# A nanobody against a GntR family regulator, mutation by mutation

One lysine stood out on the modelled surface of this target, a GntR family transcriptional regulator from Alkalicoccobacillus gibsonii. It sat on a helix, where the starting nanobody met it with a salt bridge, a hydrogen bond to its backbone and nonpolar contacts. Every structure and binding outcome described here was predicted by computation, and none was measured.

Target sequence: MVKYQHIAETIEMKITKNEPYYKGKLPVVETLMATYEVSKSTIIKSLAILEEKGLIYQVRGSGIYVRKPKRQSGYLKYPQYVLNEVNSDTDRVLETVKLTIQKPNRETAHLLELSDTDEIYYLERIHSIDGEVICIEKSFYNKKHVTYLNHEITTGSIIDYIKKAYGYQSIHFETYLNVDVLSNLEAKILGLNEKDPKITFNVMYYLPNYNPLGLTNLTYHYKRSTFHFQTTSG

Starting nanobody: EVQLVESGGGLVQPGGSLRLSCVGSGRTFSSYPVGWYRQAPGQEPEFLARIISERIIIYADSVKGRFTISRDLAKSTVYLQMDYLKPEDTAVYYCNAISLYRNTEAWGQGTQVTVSS

Structure prediction before any mutation:
């Protein structure tokens, strides 16, 4: 792992956990150099990564600052709730309803570029916050790339597991957002009525060489569907 | 396929308690979301409670605080504990298991609960 990428991830974790000195104004570059025992150029590269992710901003002559959402609550952070990238700072309870190895259906085989001899892991999880169901998850992972998955692993981020277990530094995402209506069974699980609105995310996962890794369909409770994004045009 | 059998219904006085059981057949019953519904004659079925896991349970507002759903994995059984029963609780009670994967649901044949003074 390149040092500046590791330092960026460490600082991101501290920001996410709201640790002292990472709540608002970050330490100056000189302090960060001393803390992580690295050169100025390494710190500058780390900060550039954080700024590109929309986590910080820098003000010439003033310092380095954490970007705070204007709304203090009532929203879901996009990476945690859609990309399943970061496990920290979530109140979410994940309950695995089904984990099985099976042959893909026609649509899944097409999307993941699978043959009739290939297998997938099918994973179904229900997400809740404060005892209320917020999301139905259906995930499909190509077993040629995800050779092992068990129930204990499904209590957390599957993408983080895949990166660690198989040594990938990055996973590519492609996300489609749709608005639709709930089926009868979806409504029963979410505690809503058939034909009530739903927000769905269809997330495709690709390996660094852009081979399909898997896909996830997320169906969110419409009353809990405010999603927060932060980006930079630069 | 999952088959469900309810039991534990009967006659009870107002203010009393009753525990219904839903026994599932099939090796995967313990992983299914299981719910309870009731239906009085001439009425639409009413959702009461659903257990997805020991950590994820949904209650209808009409029974929250009085009814408790639970699951015994070893016995492949889901329970509905009903306390402080009222005449309005008189109905046939059904359990229901859902498979989102198969887009199917299974129902039991029901058990009668009668609350009368």
């Amino acid at each position: 792992m390149v040092k500046y990428q590791h330092i960026a991830e460490t600082i991101e974790m501290k920001i996410t956990k709201n640790e002292p000195y990472y709540k608002g104004k970050l330490p100056v570059v000189e302090t960060l150099m001393a803390t992580y025992e690295v050169s100025k150029s390494t710190i500058i590269k780390s900060l550039a990564i954080l700024e590109e992710k929309g986590l910080i901003y820098q003000v010439r002559g003033s310092g380095i600052y954490v970007r705070k959402p204007k709304r203090q609550s009532g929203y879901l952070k996009y990476p945690q709730y859609v990309l399943n990238e970061v496990n920290s700072d979530t109140d979410r309870v994940l309950e695995t309803v089904k984990l099985t190895i099976q042959k893909p259906n026609r649509e899944t085989a097409h999307l993941l570029e699978l043959s009739d001899t290939d297998e997938i892991y099918y994973l179904e999880r229900i997400h809740s916050i404060d005892g209320e169901v917020i999301c139905i998850e259906k995930s499909f992972y190509n077993k040629k790339h995800v050779t092992y998955l068990n129930h204990e692993i499904t209590t957390g981020s599957i993408i983080d597991y895949i990166k660690k277990a198989y040594g990938y530094q990055s996973i590519h995402f492609e996300t489609y957002l749709n608005v639709d209506v709930l089926s009868n069974l979806e409504a029963k699980i979410l505690g809503l009525n058939e034909k009530d609105p739903k927000i769905t995310f269809n997330v495709m996962y690709y390996l660094p060489n852009y081979n399909p890794l898997g896909l996830t369909n997320l169906t969110y409770h419409y009353k809990r569907s405010t999603f927060h994004f932060q980006t930079t045009s630069g | 396929e999952v088959q469900l059998v309810e039991s534990g219904g009967g006659l009870v006085q107002p203010g009393g308690s009753l525990r219904l059981s839903c026994v599932g057949s099939g090796r995967t019953f313990s992983s299914y979301p299981v719910g309870w519904y009731r239906q009085a004659p001439g009425q639409e079925p009413e959702f009461l409670a659903r257990i997805i896991s020991e950590r994820i349970i949904i209650y209808a507002d009409s029974v929250k605080g009085r009814f408790t759903i639970s699951r015994d994995l070893a016995k492949s059984t889901v329970y509905l504990q009903m306390d402080y029963l009222k005449p309005e609780d008189t109905a046939v009670y059904y359990c229901n298991a859902i498979s989102l994967y198969r887009n199917t649901e299974a129902w039991g044949q029901g058990t009668q609960v009668t609350v009368s003074s």

Residues are numbered sequentially along each chain, without an antibody numbering scheme. The lysine was the target's Lys188, which shared its helix with Leu185 and Ile189. Strands bearing Glu95, Lys98 and Ile126 made up much of the remaining site. Each step was compared with the reference, meaning the best design up to that point.

## Step 1: S53T

S53T, in CDR2, was predicted to weaken binding. The binder's Ser53 had hydrogen-bonded to the target's Glu95. Threonine keeps the hydroxyl and adds a methyl group, but the variant could not be placed reliably on the target, so the cause was unclear.

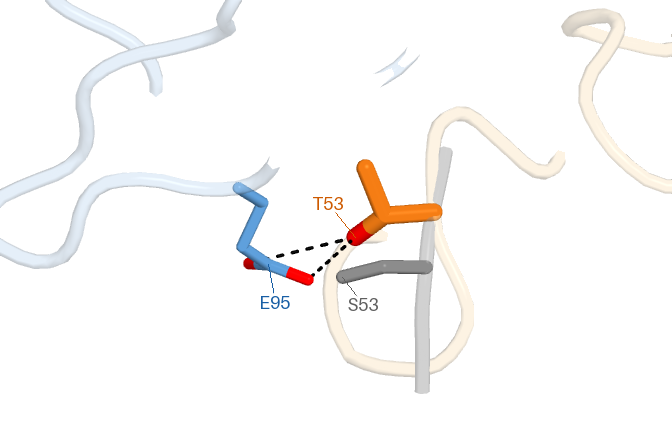
S53T beside the target's Glu95, with the old side chain in gray, the new one in orange and target residues in blue. The close-ups each come from a single predicted structure, whose polar contacts are dashed; the description keeps to bonds found in a majority of the models.

## Step 2: S31D

With S31D in CDR1, predicted binding was improved, and this became the reference. Ser31 had only grazed the target's Val97, whereas Asp31 lay against the target's Lys98 and formed a salt bridge with it. Giving that positive charge a partner probably outweighed the lost contact between the binder's Pro33 and Val97.

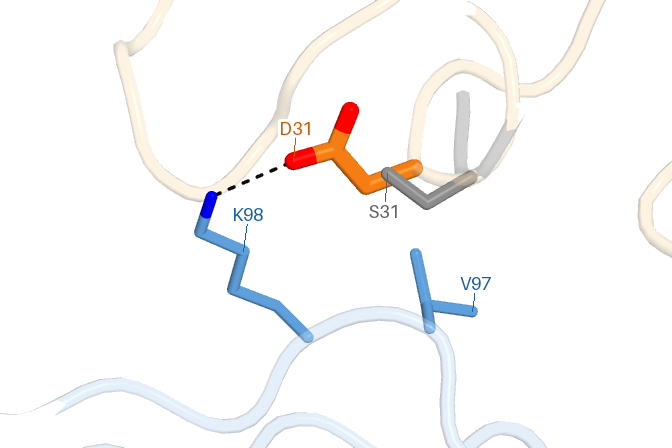
S31D with the target's Val97 and Lys98.

## Step 3: I57M+I58F+L100Q

I57M+I58F+L100Q was expected to reduce affinity sharply. In the reference, Ile57 had skimmed the target's Gly131, Ile58 had rested on Val133, and Leu100 of CDR3 had nestled among Glu124, Ile136, Leu185 and Ile189. A polar glutamine may suit those largely nonpolar surroundings poorly, but no dependable complex emerged and the mutations could not be judged separately.

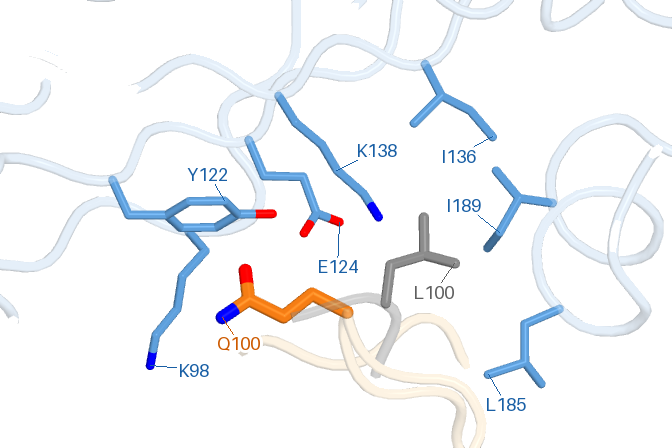
L100Q overlaid on the earlier design's pose, near the target's Glu124, Ile136, Leu185 and Ile189.

## Step 4: S53T

S53T, now alongside Asp31, was again predicted to diminish binding. Thr53 kept the hydrogen bond to the target's Glu95, but the binder's Arg55 lost its hydrogen bond to the Leu94 backbone, and both Arg55 and Ile56 left Val93. The extra methyl may have shifted CDR2 along the strand, a cost that new contacts with the target's Glu186, Ile189 and Gly191 apparently did not repay.

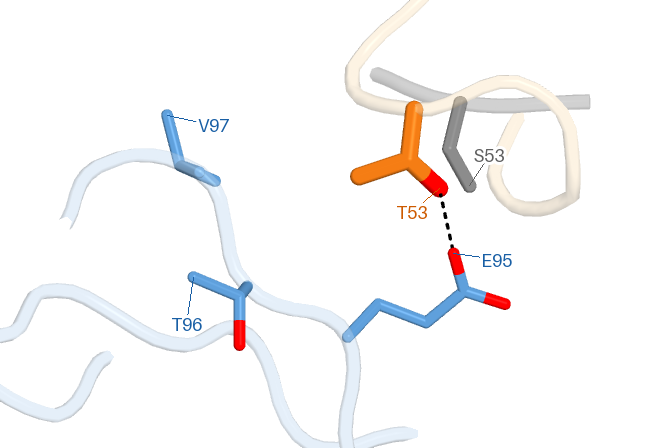
S53T with the target's Glu95, Thr96 and Val97.

## Step 5: Y101D

Y101D, in CDR3, left predicted binding essentially unchanged, and the reference was kept. Tyr101 had touched the target's Lys98, Thr100, Gln102 and Tyr122. Asp101 gave up Thr100, kept a hydrogen bond to Gln102 and formed a salt bridge with Lys98. However, the binder's Asp31 lost its own bridge to that lysine, and Asp101 sat near the like-charged target Glu124, so gains and losses plausibly cancelled.

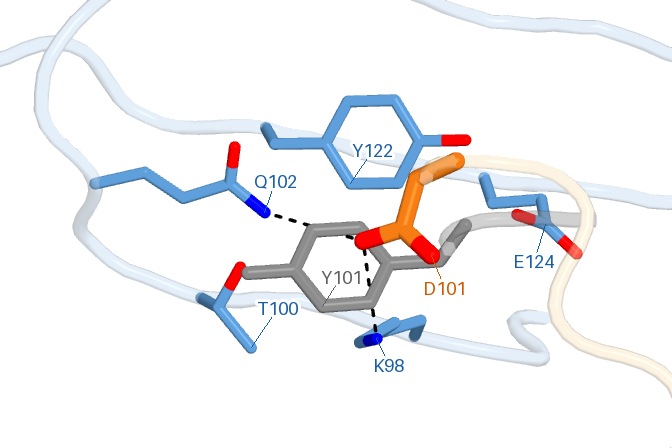
Y101D among the target's Lys98, Thr100, Gln102, Tyr122 and Glu124.

## Step 6: I56L+I98F+R102Q

Predicted binding was greatly reduced by I56L+I98F+R102Q. Ile56 had covered the target's Val93, Glu95, Ile126 and Ser128, while Leu56 reached only Ile126 and Val133, and the binder's Arg55 lost its hold on Val93 and Leu94. Phe98 met the same helix residues as the binder's Ile98 had. Gln102 removed Arg102's like-charge approach to the target's Lys98 but found no lasting partner. A loosened CDR2 is one plausible explanation, though no mutation was isolated.

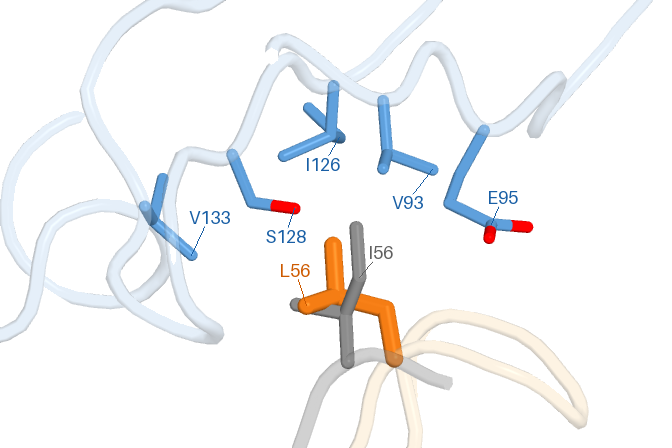
I56L with the target's Val93, Glu95, Ile126, Ser128 and Val133.

## Step 7: I52E+I58K+L100V

I52E+I58K+L100V was predicted to weaken binding severely. Ile52 and Ile58 had leaned on the target's Ile126 and Val133, and both became charged, while Leu100 was shortened. Charges are costly to bury against nonpolar side chains, and valine may not reach as far as leucine. Without a trustworthy model of the complex, these remained conjectures.

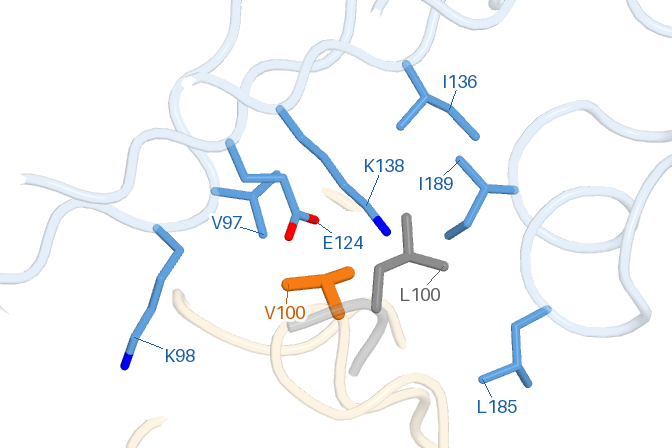
L100V superimposed on the earlier design's pose, near the target's Glu124, Ile136, Leu185 and Ile189.

## Step 8: R50K+R55Y+L100P

For R50K+R55Y+L100P, a large drop in affinity was expected. Arg50 had hydrogen-bonded to the backbone of the target's Lys188, and Arg55 had formed a salt bridge with Glu95. Lysine offers fewer hydrogen-bonding options than arginine, tyrosine lacks the charge, and proline would reshape the loop at Leu100. Any of these could have mattered, since the variant's placement was uncertain.

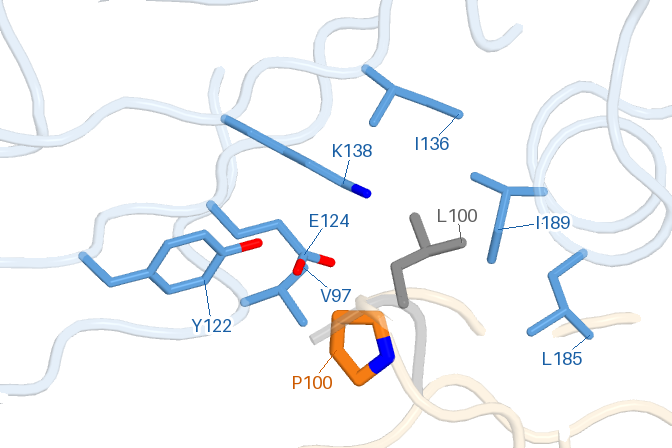
L100P laid over the earlier design's pose, near the target's Glu124, Ile136, Lys138, Leu185 and Ile189.

## Step 9: I58Q

I58Q, in CDR2, was predicted to strengthen binding and joined S31D in the new reference. Ile58 had rested on the target's Val133, whereas Gln58 hydrogen-bonded to the backbone of Ile189. Backbone groups near a helix end often lack partners, and glutamine's long, neutral side chain may have supplied one. The gain came despite small losses of contact with the target's Val93 and Thr100.

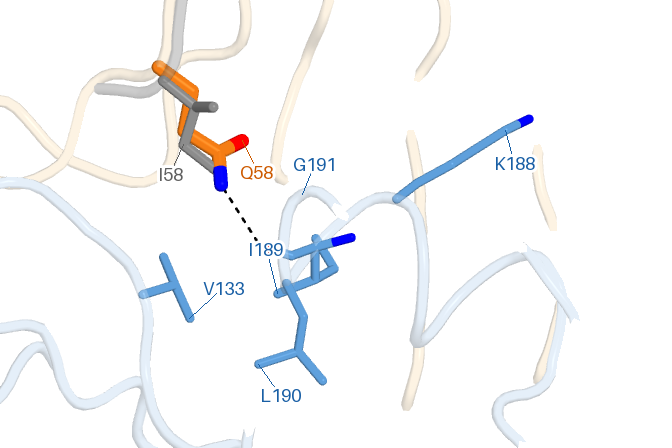
I58Q with the target's Val133, Ile189, Leu190 and Gly191.

## Step 10: I56T

I56T was expected to reduce affinity. Ile56 had fitted against the target's Glu95, Ile126 and Ser128. Thr56 hydrogen-bonded to Glu95 and Ser128 but lost that packing. New hydrogen bonds need not help, because they replace bonds to water, and isoleucine's nonpolar shape was probably worth more here.

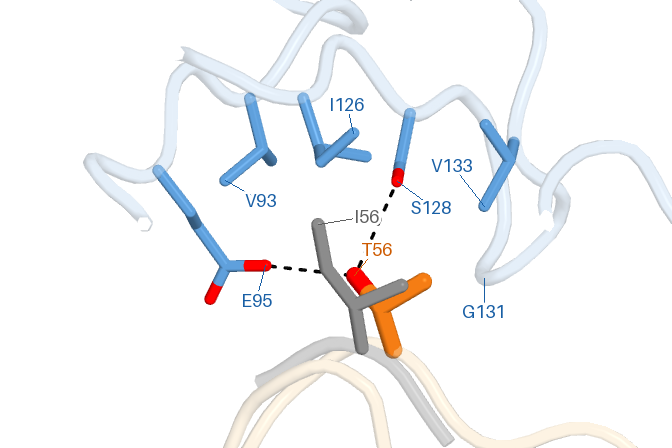
I56T with the target's Glu95, Ile126 and Ser128.

## Step 11: S99D

After S99D in CDR3, predicted binding stayed about the same, so the mutation was not retained. Ser99 had just brushed the target's Leu185, and Asp99 formed a salt bridge with Lys98. Possibly offsetting this, the binder's Tyr101 left Lys98, its Arg102 came close to that like charge, and its Leu100 lost contact with the target's Ile136.

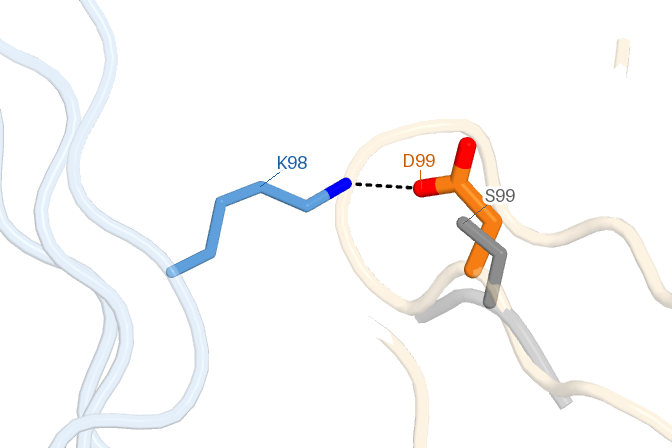
S99D with the target's Lys98.

## Step 12: L100R

L100R was predicted to diminish binding drastically. Leu100 had sat among the target's Glu124, Ile136, Leu185 and Ile189, with its backbone hydrogen-bonded to Lys138. The arginine variant yielded no convincing complex, even with Glu124 available as a charge partner. This single mutation suggested that the spot needs a nonpolar side chain of leucine's size and shape, consistent with the variants carrying glutamine, valine or proline there.

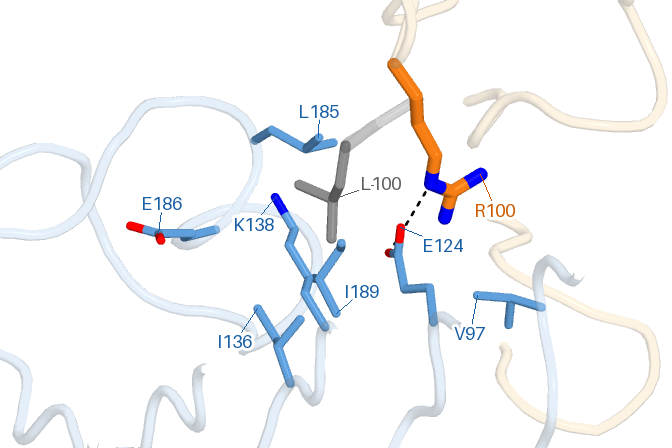
L100R amid the target's Glu124, Ile136, Lys138, Leu185 and Ile189.

## Step 13: S99D+Y101D+N103D

S99D+Y101D+N103D was predicted to boost binding, and all three mutations entered the reference. Replacing serine and tyrosine, Asp99 and Asp101 both formed salt bridges with the target's Lys98, and Asp101 preserved contacts with Tyr122 and Gln102. Asp103, like the asparagine before it, made only glancing contact near the target's Leu185.

S99D and Y101D had each been neutral alone, the latter on an earlier reference, and N103D was never tested singly. A more acidic CDR3 may have suited Lys98, but no one mutation could be credited.

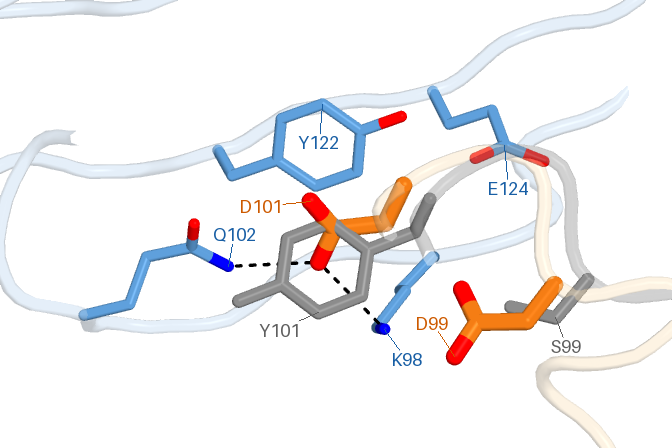
Y101D and S99D with the target's Lys98, Gln102, Tyr122 and Glu124.

## Step 14: I57V

I57V made no appreciable difference to predicted binding, and the reference stood. Ile57 had scarcely reached the target's Gly131, and Val57 made no persistent contact. This CDR2 side chain seemed to contribute little to the interface.

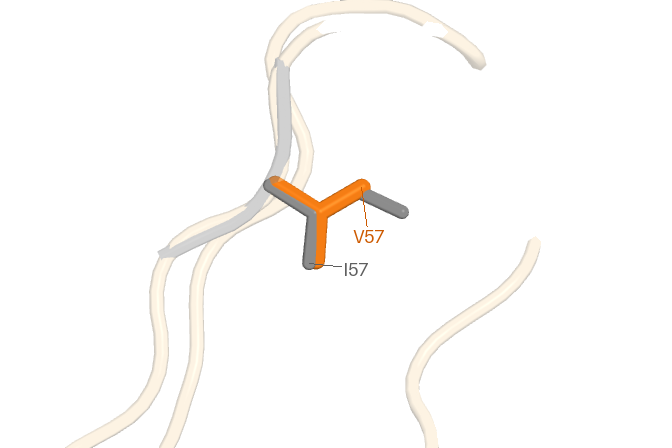
I57V, with no target residue close enough to be drawn.

## The resulting design

The best design came from step 13 and carried S31D+I58Q+S99D+Y101D+N103D. It was predicted to bind far more strongly than the starting nanobody, with a confidently modelled interface.

Final sequence: EVQLVESGGGLVQPGGSLRLSCVGSGRTFSDYPVGWYRQAPGQEPEFLARIISERIIQYADSVKGRFTISRDLAKSTVYLQMDYLKPEDTAVYYCNAIDLDRDTEAWGQGTQVTVSS

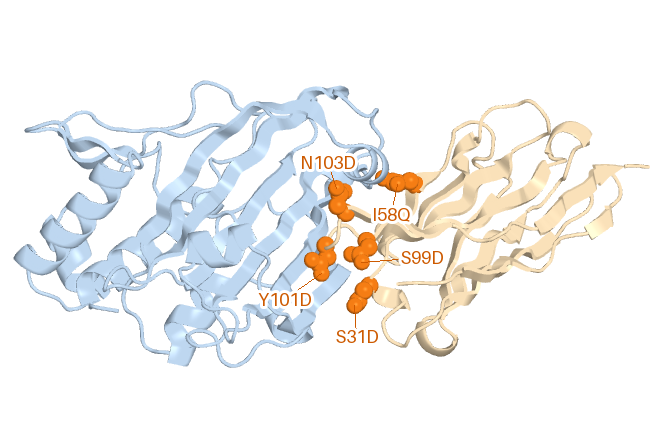
The whole final complex, with the target in pale blue, the binder in pale orange and side chains that differ from the start as orange spheres.

## What this target wants from a binder

The predictions favored nonpolar contacts in two places: the binder's Leu100 against the target's Leu185, Ile189 and Glu124, and its Ile56 against Glu95, Ile126 and Ser128. The binder's Ile52 and Ile98 added to this packing, but were never changed alone.

Polar contacts surrounded them. The predictions favored a small serine at binder position 53 facing the target's Glu95, and glutamine at 58 reaching the Ile189 backbone. Around the target's Lys98 they favored aspartate at binder position 31, and at 99 and 101 when introduced together with Asp103. The best design also retained Arg55 against the target's Glu95, and Arg50 and Glu105 against Lys188, though their individual importance was untested.

The models argued against threonine at binder positions 53 and 56, and most strongly against giving up Leu100. An added salt bridge or hydrogen bond was no guarantee of better predicted binding when existing contacts were lost in exchange.